Tuning a nanobody against a DNA ligase BRCT domain

The target, the BRCT domain of DNA ligase from Phytoplasma australiense: KAPNFFTNKKVVLTGSLQNYTRSQIKKLLIQKGAIINDALSSQTHLLITGANPGSKLQKAKTLNIQIIEEKELEELIQEK

The starting nanobody: EVQLVESGGGLVQAGGSLRLSCVASGIDISKRAMAWYRQPPGNERDWVATIVRKNELYADSVKGRFTVSRDNAKNTLYLQMNSLEPEDTATYYCWDYRDGIWGQGTLVTVSS

Structure prediction before any mutation:
Amino acid sequence: KAPNFFTNKKVVLTGSLQNYTRSQIKKLLIQKGAIINDALSSQTHLLITGANPGSKLQKAKTLNIQIIEEKELEELIQEK
Amino acid sequence: EVQLVESGGGLVQAGGSLRLSCVASGIDISKRAMAWYRQPPGNERDWVATIVRKNELYADSVKGRFTVSRDNAKNTLYLQMNSLEPEDTATYYCWDYRDGIWGQGTLVTVSS
């Protein structure tokens, strides 16, 4: 069976998503096996940014953490 | 019908380079997220790289050495693999997130 992109990935969310509340997207990502953290660290695999992401966006760039936006997130959470 | 066909695998010495191709039919790869996975001998499939909209995402083990890209005119996904190590030996698979379709795989063997 196809592996889920999010399994065992340490994910931080920042900013406001247009199509999801923070709670909705956290629940979905946890269901897909992601580990949701509140703060960025060198161990973070992915930052998901919405509108007005604040200081976490720059910190992710400094730490070379991979960053996606809501549109990319939506393509990655689709399942067949 | 949707088909993904990988090619470009082979035997290469450590430090070498290979470019893998995945030719798609029945889908438009420019409209969806695509990925490369690999299955080392005796192991499960591991994620390697994903291309999604304007972003390229990589597993830590391949960052800086591998590049995923696509040529939309040829409906082809690529994986450029540089600075290959014996640990990169695996069958490499192309993956379509939307339809959940695998290709047949192409074997890459990296000798020391």

The site combined a hydrophobic patch on the target (Phe5, Ile68 and Leu76) with a helix bearing Lys71, Glu72 and Glu75. The nanobody's CDR2 lay against that helix and reached target Gln66, while its Tyr97, in CDR3, met Phe5 and Leu76. Framework aromatics covered the target's N-terminal stretch, from Ala2 to Lys9. Residues are numbered sequentially along each chain, not by an antibody scheme.

Every structure and binding outcome here was computed, and none was measured in an experiment. Each step mutated the parent, meaning the best design up to that point, and was compared with it.

Step 1. With V52P+E56D, both in CDR2, computed binding went down. The nanobody's Val52 had nestled against target Glu72, Glu75 and Leu76, whereas proline reached only Glu72. Neighbouring Arg53 also lost its packing against Lys71 and Glu72, and a few new contacts elsewhere did not make up the difference. Position 56 only grazed target Gln66 before and after, so the proline was the likelier cause. The starting design remained the parent.

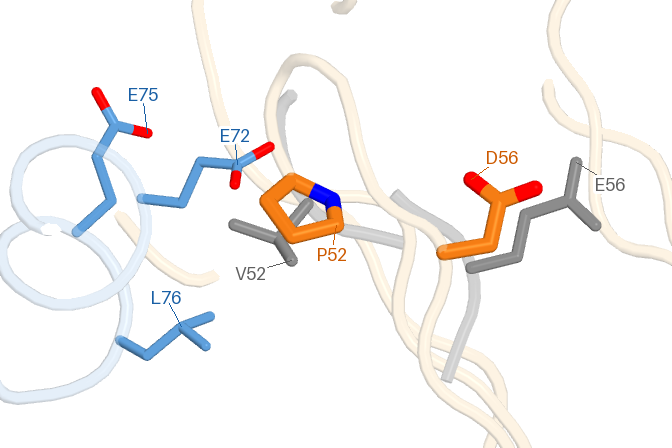
V52P+E56D near target Glu72, Glu75 and Leu76, with old side chains in gray, new ones in orange and target residues in blue. In every panel, a dashed line is a polar contact in that particular model; the description keeps to bonds found in a majority of the models.

Step 2. Y97F left computed binding about where it was. Phenylalanine rested against target Phe5 and Leu76 just as tyrosine had, suggesting that the ring made the contact and the hydroxyl added little. The mutation was not kept.

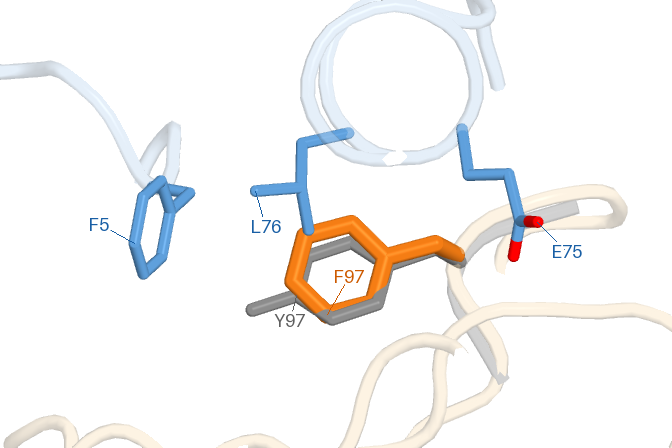
Y97F beside target Phe5, Glu75 and Leu76.

Step 3. Y97H+R98E sent computed binding sharply down. The variant could not be placed reliably on the target, so there were no new contacts to read. It had changed the ring covering target Phe5 and Leu76 and reversed a CDR3 charge at the edge of target Gln78, Glu79 and Lys80. This step alone could not separate the two effects, and both mutations were discarded.

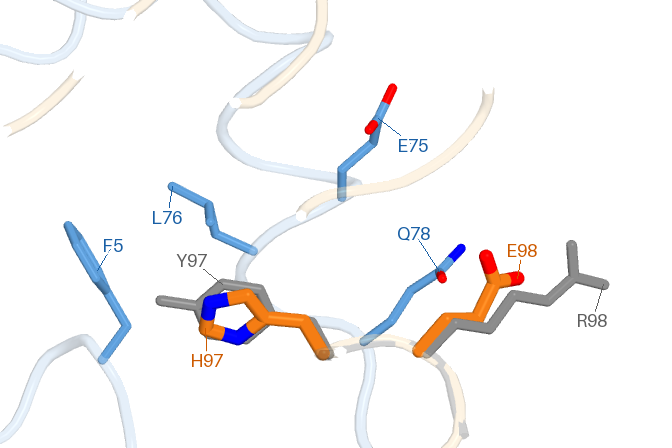
Y97H+R98E laid onto the parent's pose, with target Phe5, Glu75, Leu76 and Gln78.

Step 4. K54A made no real difference to computed binding. Neither lysine nor alanine at this CDR2 position held a lasting contact with the target, so the long, charged side chain seemed dispensable. The parent stayed the same.

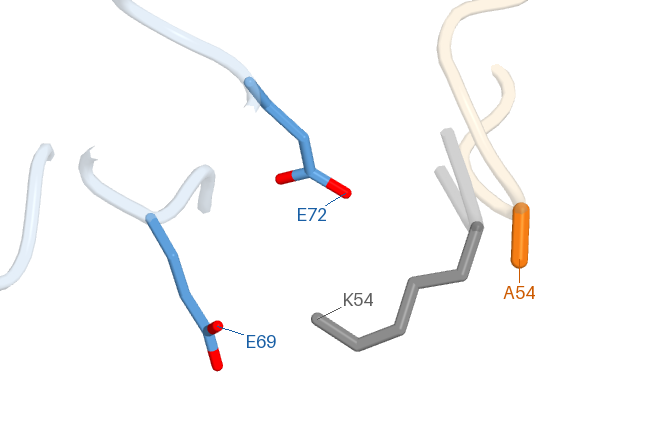
K54A with target Glu69 and Glu72.

Step 5. Computed binding went far down with T50K+Y97I, and no dependable pose emerged. The nanobody's Thr50, in CDR2, had sat just at the margin of target Phe5 and Leu76, where a lysine might push a charge into hydrophobic surroundings. Isoleucine at 97 replaced a flat ring with a branched chain on the same patch. Either could have been responsible, and neither was retained.

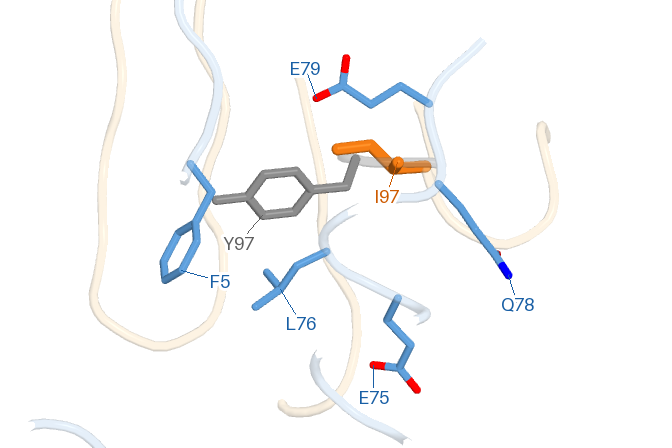
Y97I with target Phe5, Glu75, Leu76, Gln78 and Glu79.

Step 6. Y97H on its own brought computed binding up. Histidine gave up the contact with target Phe5 but stayed against Leu76 and hydrogen-bonded to the backbone of Glu75 and Leu76. Backbone carbonyls near the end of a helix often lack partners, which may explain why a ring with an NH donor suited the spot. The nanobody's Arg53 gained a salt bridge to target Glu72, while its Tyr37 and Asn55 each lost a hydrogen bond. This became the parent, and it implicated R98E in the drop at step 3.

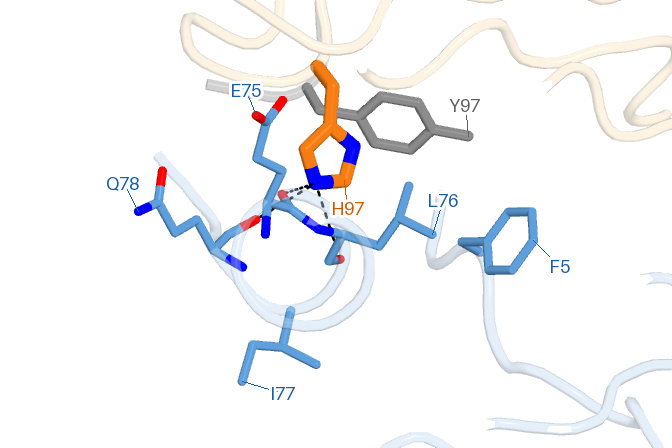
Y97H beside target Phe5 and the stretch from Glu75 to Gln78.

Step 7. Computed binding went up with A33P+H97F. In CDR1, Ala33 had made a backbone hydrogen bond to target Glu75. Proline has no backbone NH to donate, and instead pressed its ring against Glu75 and Leu76. Phe97 lost histidine's hydrogen bonds but contacted target Phe5, Leu76 and Glu79, and its backbone bonded to that of Lys80. The nanobody's Trp95 added a hydrogen bond to Glu79. Since phenylalanine had changed little in step 2, the proline may have helped, alone or together with it. Both were carried forward.

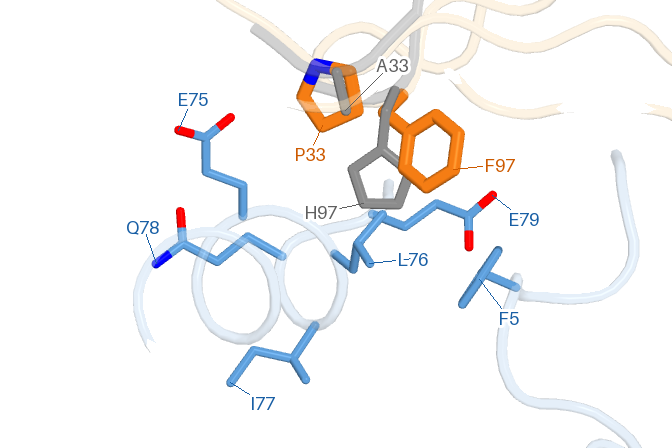
A33P+H97F with target Phe5 and the stretch from Glu75 to Glu79.

Step 8. R53N+L57A took computed binding a long way down, leaving no trustworthy model of the complex. Two well-connected CDR2 residues had gone at once. Arg53 had lain along the target helix and formed a salt bridge with Glu75, which a short, neutral asparagine cannot do. Leu57 had covered target Phe5, Gln66 and Ile68, probably too much surface for alanine to fill. The blame could not be divided, and the parent stood.

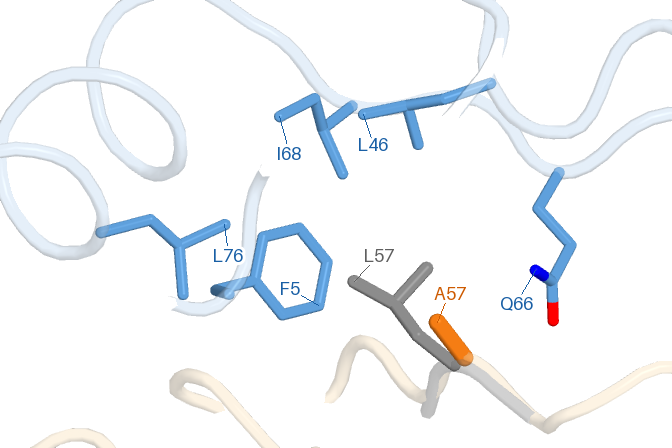
L57A laid onto the parent's pose, with target Phe5, Leu46, Gln66, Ile68 and Leu76.

Step 9. After E56D, computed binding held steady. Both acids merely brushed target Gln66, so shortening the side chain had little to disturb. The mutation was not adopted, but it strengthened the case against Pro52 in step 1.

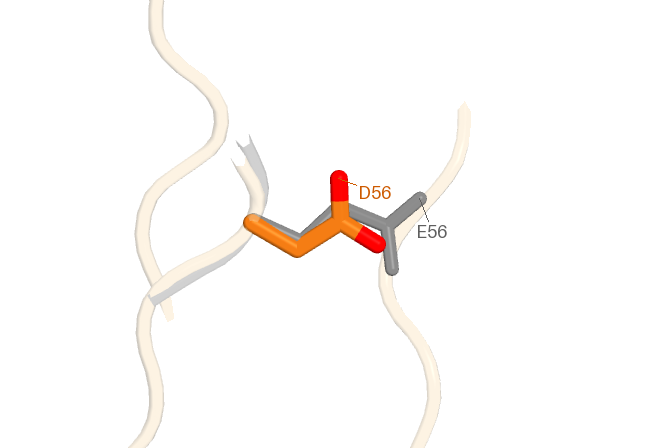
E56D, with no target residue near enough to draw.

Step 10. Under R98G, computed binding went down. Arginine and glycine alike made only glancing contact with target Lys80, so the contacts did not explain the result. The parent kept Arg98.

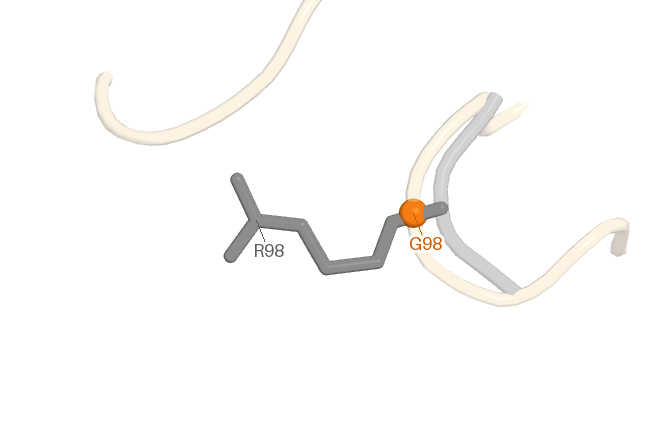
R98G, with no target residue within drawing range.

Step 11. E56Y produced essentially the same computed binding. Even a large aromatic at this position only skimmed target Gln66, and the nanobody's Pro33 lost its contact with Leu76 at no evident cost. Position 56 appeared to lie outside the working interface, and glutamate stayed.

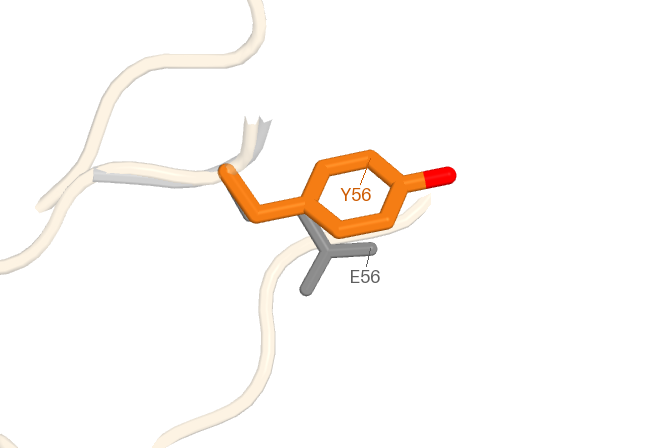
E56Y, shown without target residues because none lay close enough.

Step 12. V52A+D99E drove computed binding steeply down. Like proline earlier, Ala52 kept target Glu72 but lost Glu75 and Leu76. The rest of CDR2 loosened in places: Arg53 no longer lay against Glu75, Leu57 left Ile68, and Tyr58 lost its backbone hydrogen bond to Gln66. New polar contacts, including a salt bridge from nanobody Lys54 to target Glu69, did not compensate. Position 99, in CDR3, remained on the fringe of target Lys80, making the smaller side chain at 52 the main suspect. The pair was dropped.

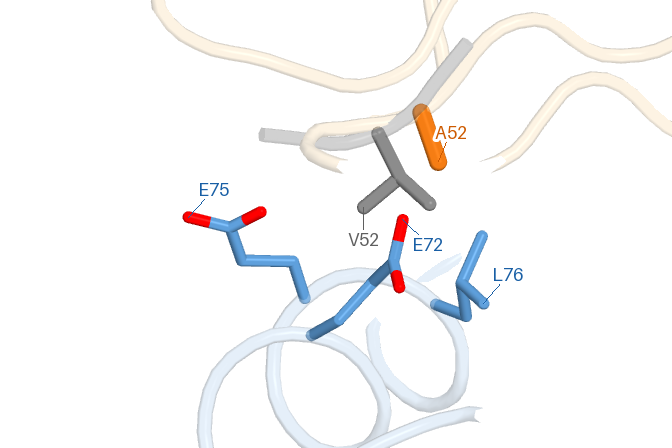
V52A facing target Glu72, Glu75 and Leu76.

Step 13. For Y58L+G100D, computed binding went down heavily, and the modelling settled on no convincing pose. The nanobody's Tyr58 had bonded to target Gln66 through its backbone, which leucine could in principle also do, and Gly100 had hardly reached target Lys80. The old contacts therefore offered no clear explanation, though losing the tyrosine or the flexible glycine might have altered a loop's shape. The parent was unchanged.

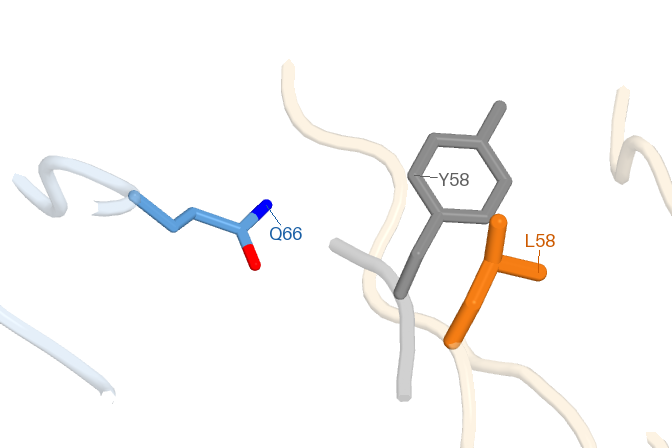
Y58L next to target Gln66.

Step 14. V52E+D99K pushed computed binding far down. The nanobody shifted on the target, with Glu52 touching Phe5, Glu72 and Leu76 and sitting close to the like charge of Glu72. Its Pro33 slid from Glu75 and Leu76 to Glu79, its Trp47 moved from Phe5 to His45, and Lys99 had no stable contact. An acid plausibly fitted poorly between a hydrophobic patch and an acidic helix, although it was not tested alone. Neither mutation was kept.

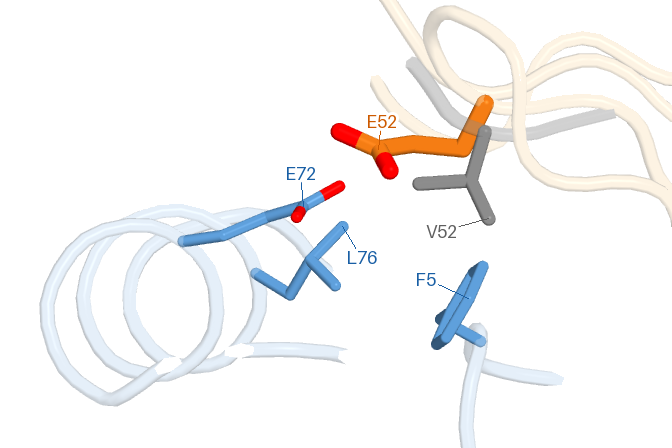
V52E with target Phe5, Glu72 and Leu76, the parent laid onto the variant's pose.

Step 15. K54S+R98G moved computed binding up. Ser54 had no persistent target contact, like the lysine before it, and Gly98 still only brushed target Lys80. The one gain was between nanobody Thr50 and target Phe5. R98G alone had lowered computed binding in this same parent, so the serine seemed to matter, by itself or in combination, but the contacts did not show how. The double mutant became the parent.

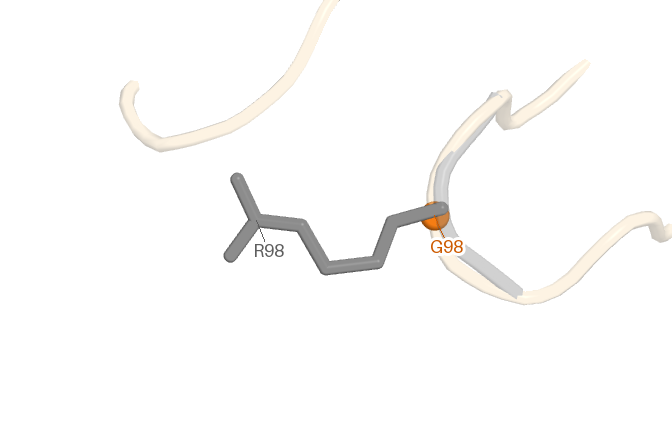
R98G, with no target residue close enough to appear.

Step 16. With F97H, computed binding went down. Histidine hydrogen-bonded to the backbone of target Glu75, Leu76 and Gln78 and still touched Leu76, but it gave up Phe5, Glu79 and the backbone bond to Lys80. The nanobody's Trp95 lost its hold on Glu79, and its Asn55 lost a hydrogen bond to Glu72. Histidine had beaten tyrosine in the starting design, but in this background phenylalanine's wider contacts apparently counted for more. Phe97 stayed.

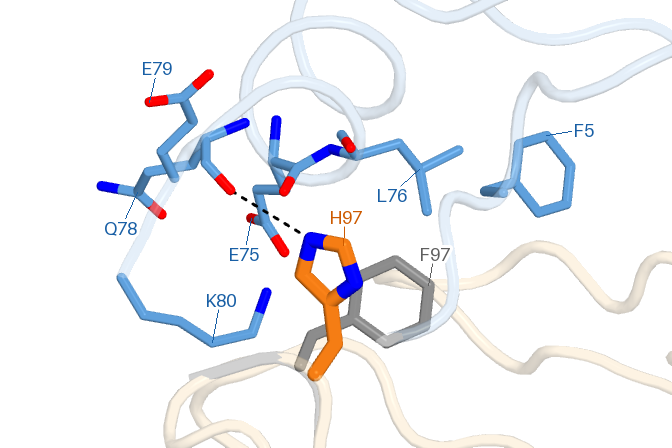
F97H with target Phe5, Glu75, Leu76, Gln78, Glu79 and Lys80.

The best design was the one from step 15, which differed from the start by A33P+K54S+Y97F+R98G. Its computed binding was far above the starting design's, and its interface was modelled with confidence.

Its sequence: EVQLVESGGGLVQAGGSLRLSCVASGIDISKRPMAWYRQPPGNERDWVATIVRSNELYADSVKGRFTVSRDNAKNTLYLQMNSLEPEDTATYYCWDFGDGIWGQGTLVTVSS

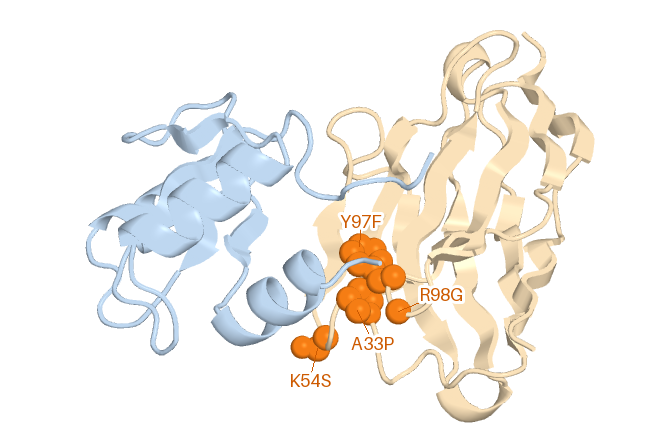
The final complex, with the target in pale blue, the nanobody in pale orange and the side chains that differ from the start as orange spheres.

For this target, the predictions favor covering Phe5 and Leu76 with snug, largely nonpolar side chains. On the nanobody, that means a ring at 97 (phenylalanine when Pro33 is present), valine at 52 and leucine at 57, supported by Trp47 and Thr50. Around that core they favor keeping Arg53 and Asn55 opposite target Glu75 and Glu72, Tyr58 backbone-bonded to Gln66, and Trp95 against Glu79. Position 56 tolerated quite different side chains, while Ser54 and Gly98 are supported only as a pair.

The predictions argue against a smaller residue, a proline or an acid at 52, and against glutamate at 98. They also warn against lysine at 50 with isoleucine at 97, shortening Arg53 and Leu57 together, and leucine at 58 with aspartate at 100. All of these came from double mutants, so the case against any single residue remains an inference.